The target was a bacterial DUF2442 domain-containing protein.

Target sequence: MFHEIYTVSDFEVVAPYTLRIRFNDDSVKRIDFWPMLRGELYGPLRDLDFFNQVRLDADAGTLVWPNEADFDPATLHDWDSVGEAMIAMANSWPEPHRHNDASTTQTDLHEQNAIY

Starting nanobody, numbered sequentially like the target: DVQLVESGGGLVQPGGSLRLSCAASGFALGDYRMGWFRQAPGKEREFIGAILALTDKTYYADSEQGRFTISRDNSKNTLYLQMNSLRPEDTAVYYCAKLRNPFSSITLPRSYDYWGQGTLVTVSS

Here is the predicted structure of the unmutated complex.
Amino acid sequence: MFHEIYTVSDFEVVAPYTLRIRFNDDSVKRIDFWPMLRGELYGPLRDLDFFNQVRLDADAGTLVWPNEADFDPATLHDWDSVGEAMIAMANSWPEPHRHNDASTTQTDLHEQNAIY
Amino acid sequence: DVQLVESGGGLVQPGGSLRLSCAASGFALGDYRMGWFRQAPGKEREFIGAILALTDKTYYADSEQGRFTISRDNSKNTLYLQMNSLRPEDTAVYYCAKLRNPFSSITLPRSYDYWGQGTLVTVSS
Repeated sequence: MFHEIYTVSDFEVVAPYTLRIRFNDDSVKRIDFWPMLRGELYGPLRDLDFFNQVRLDADAGTLVWPNEADFDPATLHDWDSVGEAMIAMANSWPEPHRHNDASTTQTDLHEQNAIY
Repeated sequence: DVQLVESGGGLVQPGGSLRLSCAASGFALGDYRMGWFRQAPGKEREFIGAILALTDKTYYADSEQGRFTISRDNSKNTLYLQMNSLRPEDTAVYYCAKLRNPFSSITLPRSYDYWGQGTLVTVSS
């Protein structure tokens, strides 16, 4: 094989933020995504309910989240060799505003308490 | 201002070689994943290959079968595509592009936020 274009053929949630992923070459990788979930695009994936809305876009061969975040399949396939560099890169990104999480009930609880 | 300018296209005989350049400005090219695409008349943009940030690992579409090589020179902020053993079906406008997010799929045109204007490669006797 002179060129390796990888696609995701299947996946399974096996722990919080952790997927077991099958590729078009029948290889399987288990990846904990938590260390990469930084920055404006990937930071929202820290909400576990949002993370668990991941789907396989079979036409594109990628895993995708509702905010259109995805991860390059070749990077996931080669995680053993490139994963540390990717985590280091993600750690250099600006932190998103975690206090502005619109999905939490804390904001709703404060508003409810203010009423009565 | 982010800009990408391709150059080096032209007319070449079948079996010939060309080296395309993509001069980047407004960002450090070595910090981003970069891709090469081409578009033949009446066809969609086709992924050729990409180079990752930091490690310079490269990925190529199966259709190229080892004929093309991507490299970059960070001191010149320039990306290269070396094309060998050119065939008439390689005739297309060739584009370089900058990946929008560092982890996004490298093969999908929607993953790229900045594109050059393209350089025409014509392979004909």

All structures and effects on binding described here were computed, not measured.

## Mutant 1: F103L/S104T

F103L/S104T gave a predicted gain over the starting design and became the reference for the next mutant. In CDR3, Leu103 kept phenylalanine's contacts with target Met36, Tyr42, Phe71, Met86 and Trp93 and its backbone hydrogen bond to Asp72, but no longer reached Ala90. Thr104 preserved a backbone hydrogen bond to target Tyr42, while binder Arg33 lost its salt bridge to Asp72. These contacts do not explain the gain, and neither edit can be credited alone.

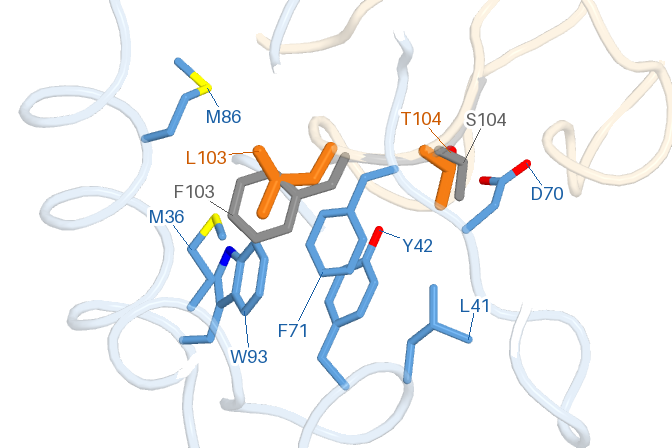
F103L/S104T, with old side chains in gray, new ones in orange and target residues, including Met36, Tyr42, Phe71 and Trp93, in blue. Dashes in these pictures mark polar contacts in a single prediction; some don't hold up in repeat predictions, and the text doesn't count them.

## Mutant 2: I106F/R110S

Predicted affinity fell sharply with I106F/R110S. In the reference, Ile106 lay against target Asp72 and made a backbone hydrogen bond to it, while Arg110 paired with target Asp70. The mutant could not be placed reliably on the target, so crowding at 106 and loss of charge at 110 remain only possible causes.

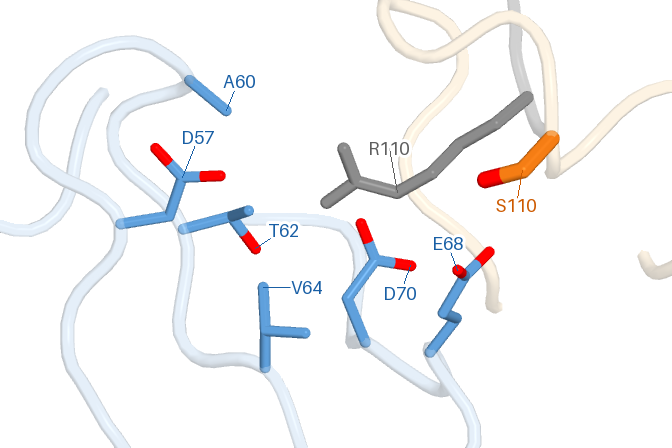
R110S, with target residues including Asp57, Glu68 and Asp70.

## Mutant 3: Y32F/S111Y

Y32F/S111Y was predicted to be damaging. Beforehand, binder Tyr32 had no steady partner and Ser111 only grazed target Asp70. The edits removed a hydroxyl from CDR1 and added a bulky ring to CDR3, but the modelled complex was too uncertain to show which mattered.

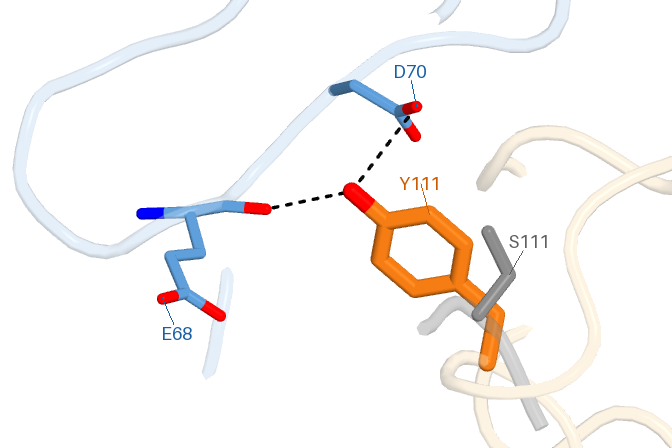
S111Y, with target Glu68 and Asp70.

## Mutant 4: Y32V/S111R

Y32V/S111R left predicted affinity about level, and the reference stood. Val32, like the tyrosine, made no lasting contact. Arg111 formed salt bridges with target Glu68 and Asp70 and a hydrogen bond to the Glu68 backbone. Binder Arg33 regained its bridge to Asp72, but Arg110 lost its own to Asp70, so one arginine may largely have replaced another at this acidic patch.

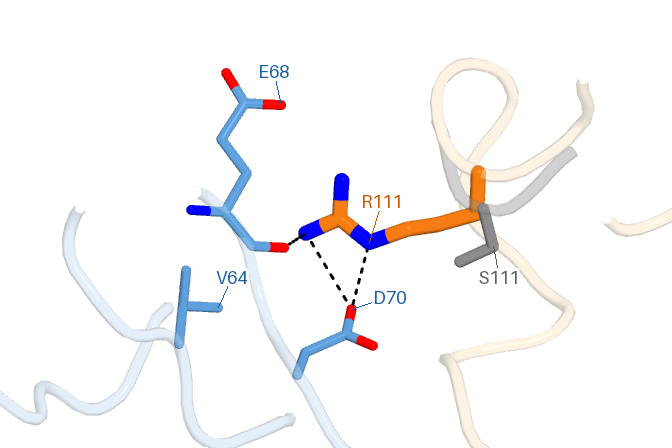
S111R, with target Val64, Glu68 and Asp70.

## Mutant 5: L103W/L108E

L103W/L108E was predicted to destabilize the complex severely. Leu103 had occupied the target's hydrophobic pocket around Phe71, and Leu108 had rested on target Ala60. No dependable binding mode emerged. Tryptophan may be too large for the pocket, or glutamate may suit its nonpolar neighbour poorly.

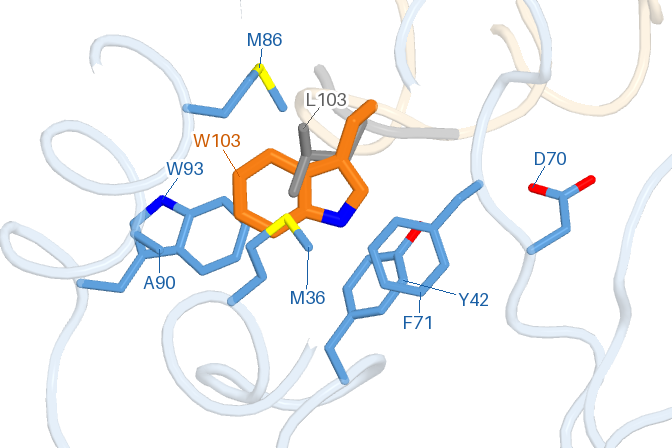
L103W, with target residues including Met36, Tyr42, Phe71 and Trp93.

## Mutant 6: T104L

With T104L, predicted affinity rose, and this mutant became the reference. The backbone hydrogen bond from 104 to target Tyr42 gave way to packing against Leu41 and Asp70, while binder Asn101 lost touch with Leu41 and Tyr42. Covering target Leu41 with a larger nonpolar side chain plausibly outweighed those losses.

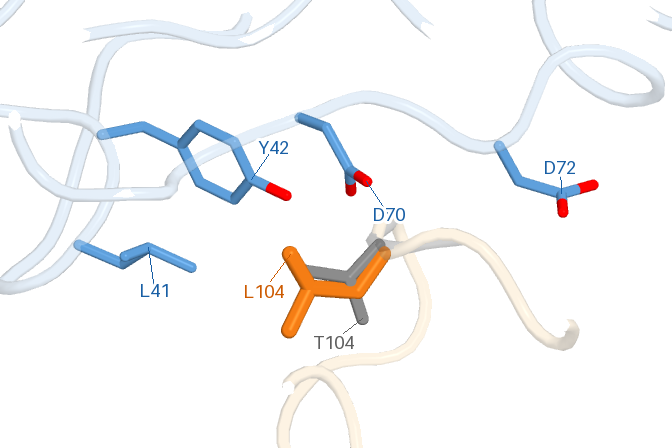
T104L, with target Leu41, Tyr42, Asp70 and Asp72.

## Mutant 7: L103I

L103I brought a large predicted loss. Leu103 had combined pocket packing with a backbone hydrogen bond to target Asp72, whereas the isoleucine mutant found no convincing placement. Since the two residues are isomers, shape is the likely cause: branching next to the backbone may hinder entry into the pocket.

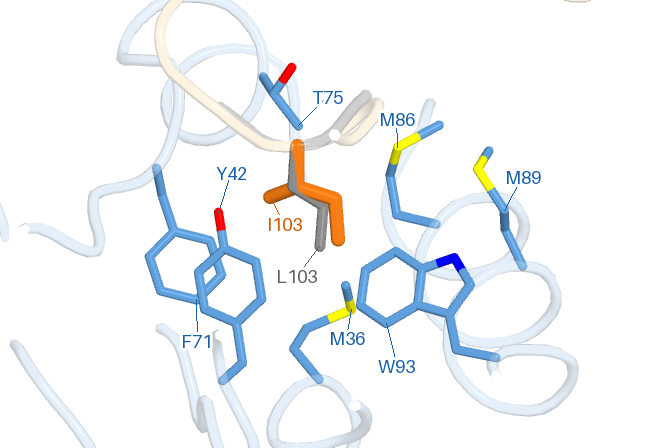
L103I, with target residues including Tyr42, Phe71, Met86 and Trp93.

## Mutant 8: L103D

The predicted effect of L103D was strongly negative. Leucine had nestled among target Tyr42, Phe71, Met86 and Trp93, and no reliable contacts could be assigned to its replacement. Aspartate branches at the same carbon as leucine, but burying its charge among these side chains would probably be costly.

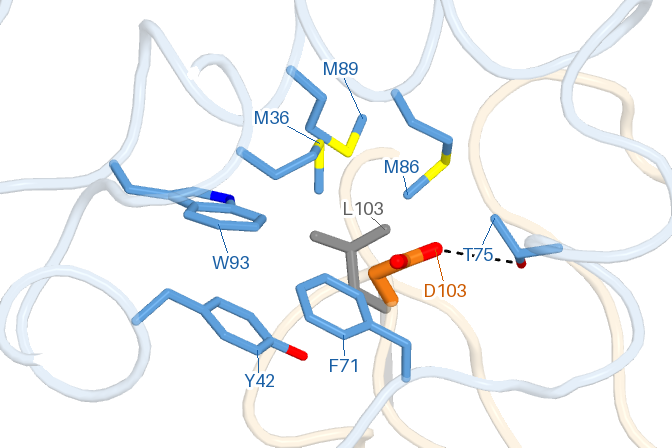
L103D, with target residues including Met36, Phe71, Met86 and Met89.

## Mutant 9: R33N/N101H

R33N/N101H produced a large predicted gain, and both edits passed into the reference. Asn101 had touched target Trp93, whereas His101 met both Trp93 and Tyr42, and binder Leu54 gained a contact with Ala85. Position 33 had no steady partner immediately before or after the edit. An imidazole ring may suit these aromatic neighbours, although the two edits were not tested separately.

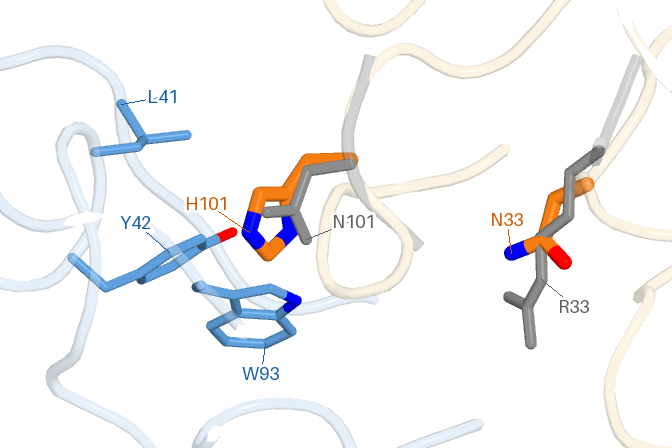
R33N/N101H, with target Leu41, Tyr42 and Trp93.

## Mutant 10: S111N

S111N was predicted to stabilize the complex and became the reference. Where serine had made no persistent contact, the longer asparagine hydrogen-bonded to target Asp70, a natural pairing of amide and carboxylate. Shifts elsewhere may also have contributed: binder Pro102 and Leu103 reached target Ala90, and binder Tyr32 met Trp93 as His101 and Leu103 left it.

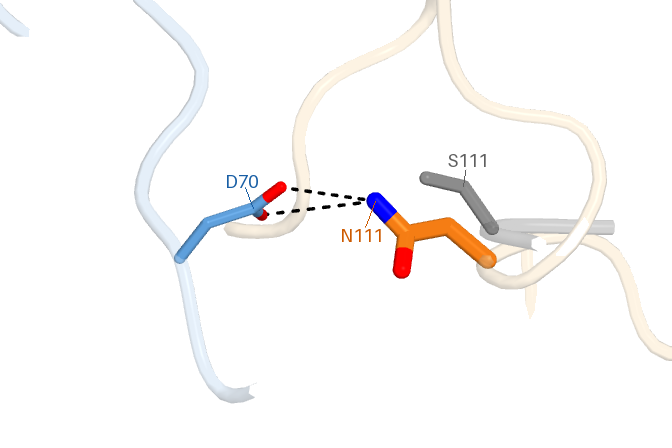
S111N, with target Asp70.

## Mutant 11: L99F

L99F caused a steep fall in predicted affinity. Leu99 had only brushed target Trp93, and Phe99 found no steady partner. Binder Tyr32, Phe47 and Leu54 lost contacts with target Trp93, Ile5 and Ala85, respectively, although His101 gained Leu41 and both His101 and Leu103 returned to Trp93. Such scattered changes suggest that the ring altered how the binder sat.

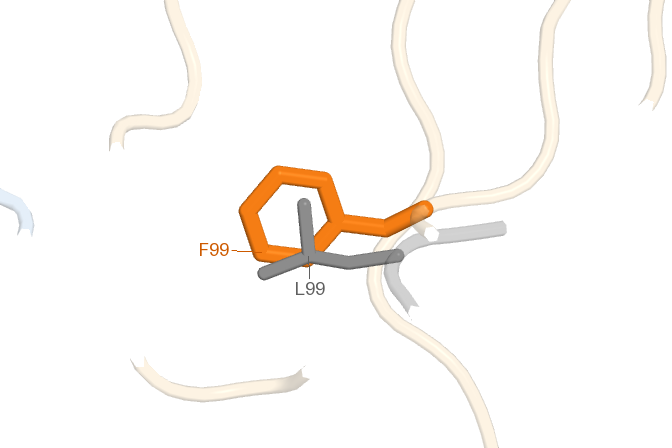
L99F, with no target residue close enough to be drawn.

## Mutant 12: T58I/N111F

For T58I/N111F, the predicted effect was negative. Thr58 had lightly touched target Phe2 and His3, and Ile58 kept only the latter. Phe111 leaned on target Asp70 but could not replace asparagine's hydrogen bond, a possible reason for the loss, even though binder Ser105 gained one to that residue. Packing also shifted, with binder Tyr32, Tyr59 and Pro102 losing contacts while His101 and Leu103 regained target Trp93.

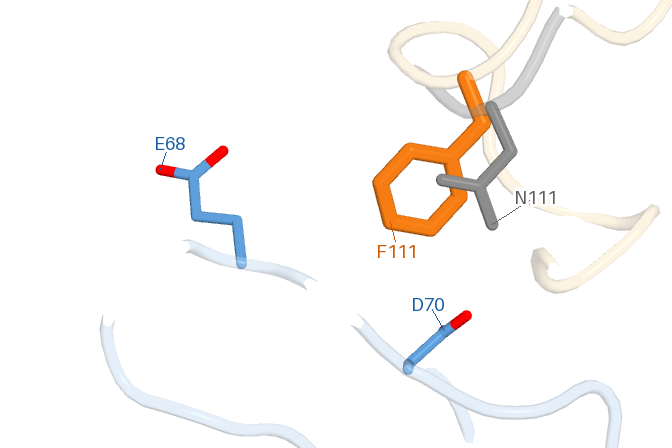
N111F, with target Glu68 and Asp70.

## Mutant 13: A28T

A28T was predicted to be tolerated, with essentially no change, and was not carried forward. Neither alanine nor threonine at this CDR1 position engaged the target steadily, consistent with a site outside the interface.

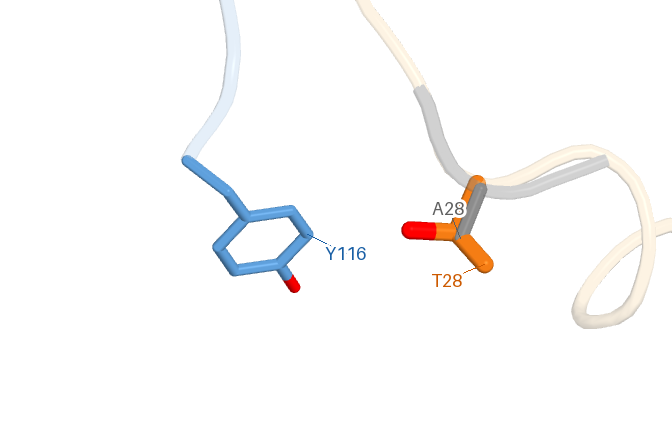
A28T, with the old binder laid onto the new pose and target Tyr116 drawn.

## Mutant 14: Y32L/N111S

Y32L/N111S led to a predicted loss. Leu32 did not keep tyrosine's contact with target Trp93, and Ser111 gave up the hydrogen bond to Asp70. Binder Pro102 and Leu103 also left target Ala90, while His101 regained Trp93. Undoing S111N could by itself account for the result, leaving the cost of Y32L uncertain.

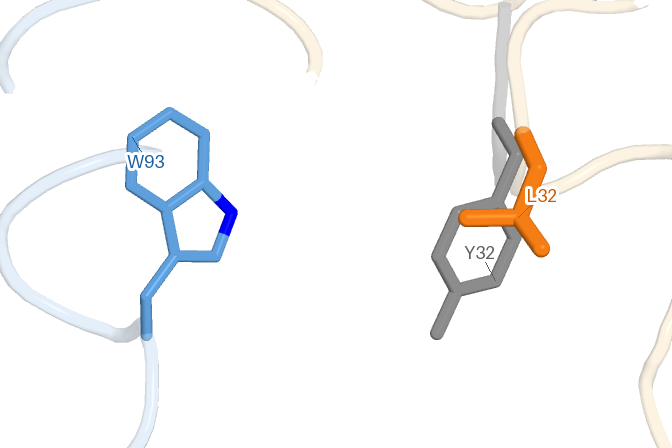
Y32L, with target Trp93.

## Mutant 15: L103K/L104I

L103K/L104I was predicted to be highly damaging. In the reference, Leu103 filled the hydrophobic pocket and Leu104 lay against target Leu41 and Asp70. The mutant yielded no trustworthy structure of the complex. Lysine's charge was probably unsuited to the pocket, though altered branching at 104 may have added to the loss.

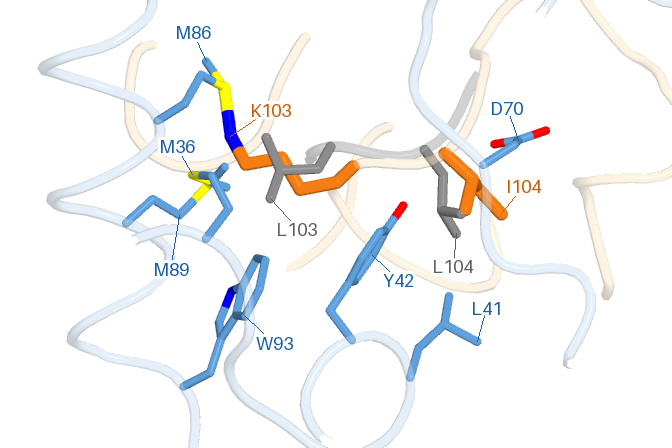
L103K/L104I, with target residues including Met36, Leu41, Tyr42 and Asp70.

## The final design and the target's preferences

The best design was mutant 10, which differed from the start by R33N/N101H/F103L/S104L/S111N and showed a large predicted gain over it, with a confidently modelled interface.

Final sequence: DVQLVESGGGLVQPGGSLRLSCAASGFALGDYNMGWFRQAPGKEREFIGAILALTDKTYYADSEQGRFTISRDNSKNTLYLQMNSLRPEDTAVYYCAKLRHPLLSITLPRNYDYWGQGTLVTVSS

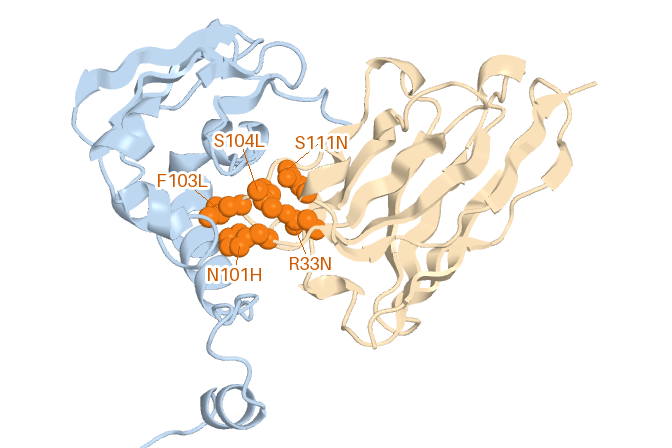
The final complex, with the target in pale blue, the binder in pale orange and side chains that differ from the start as orange spheres.

The predictions favor a binder whose CDR3 fits the target's hydrophobic pocket and hydrogen-bonds along the adjacent loop. Leucine is preferred at binder position 103, among target Met36, Tyr42, Phe71, Met86 and Ala90, and at 104, against Leu41. Beside them, binder His101 and Pro102 present rings to target Tyr42 and Trp93, respectively. Backbone hydrogen bonds link binder 103, 105 and 106 to target Asp70 and Asp72, and 111 is best served by a compact donor, asparagine.

Around this core, the modelled interface uses binder Tyr32 against target Trp93, Leu54 against the helix bearing Met86, and the positive Lys57 against Asp78. The binder's aromatic Phe47, Tyr59 and Tyr60 cover the target's N-terminal segment. None of these supporting positions was varied alone.

The predictions argue against charge or branching next to the backbone at 103, and against phenylalanine at 99. Tryptophan at 103, aromatic residues at 111, and I106F, L108E and R110S also warrant caution, although each was seen only alongside another edit.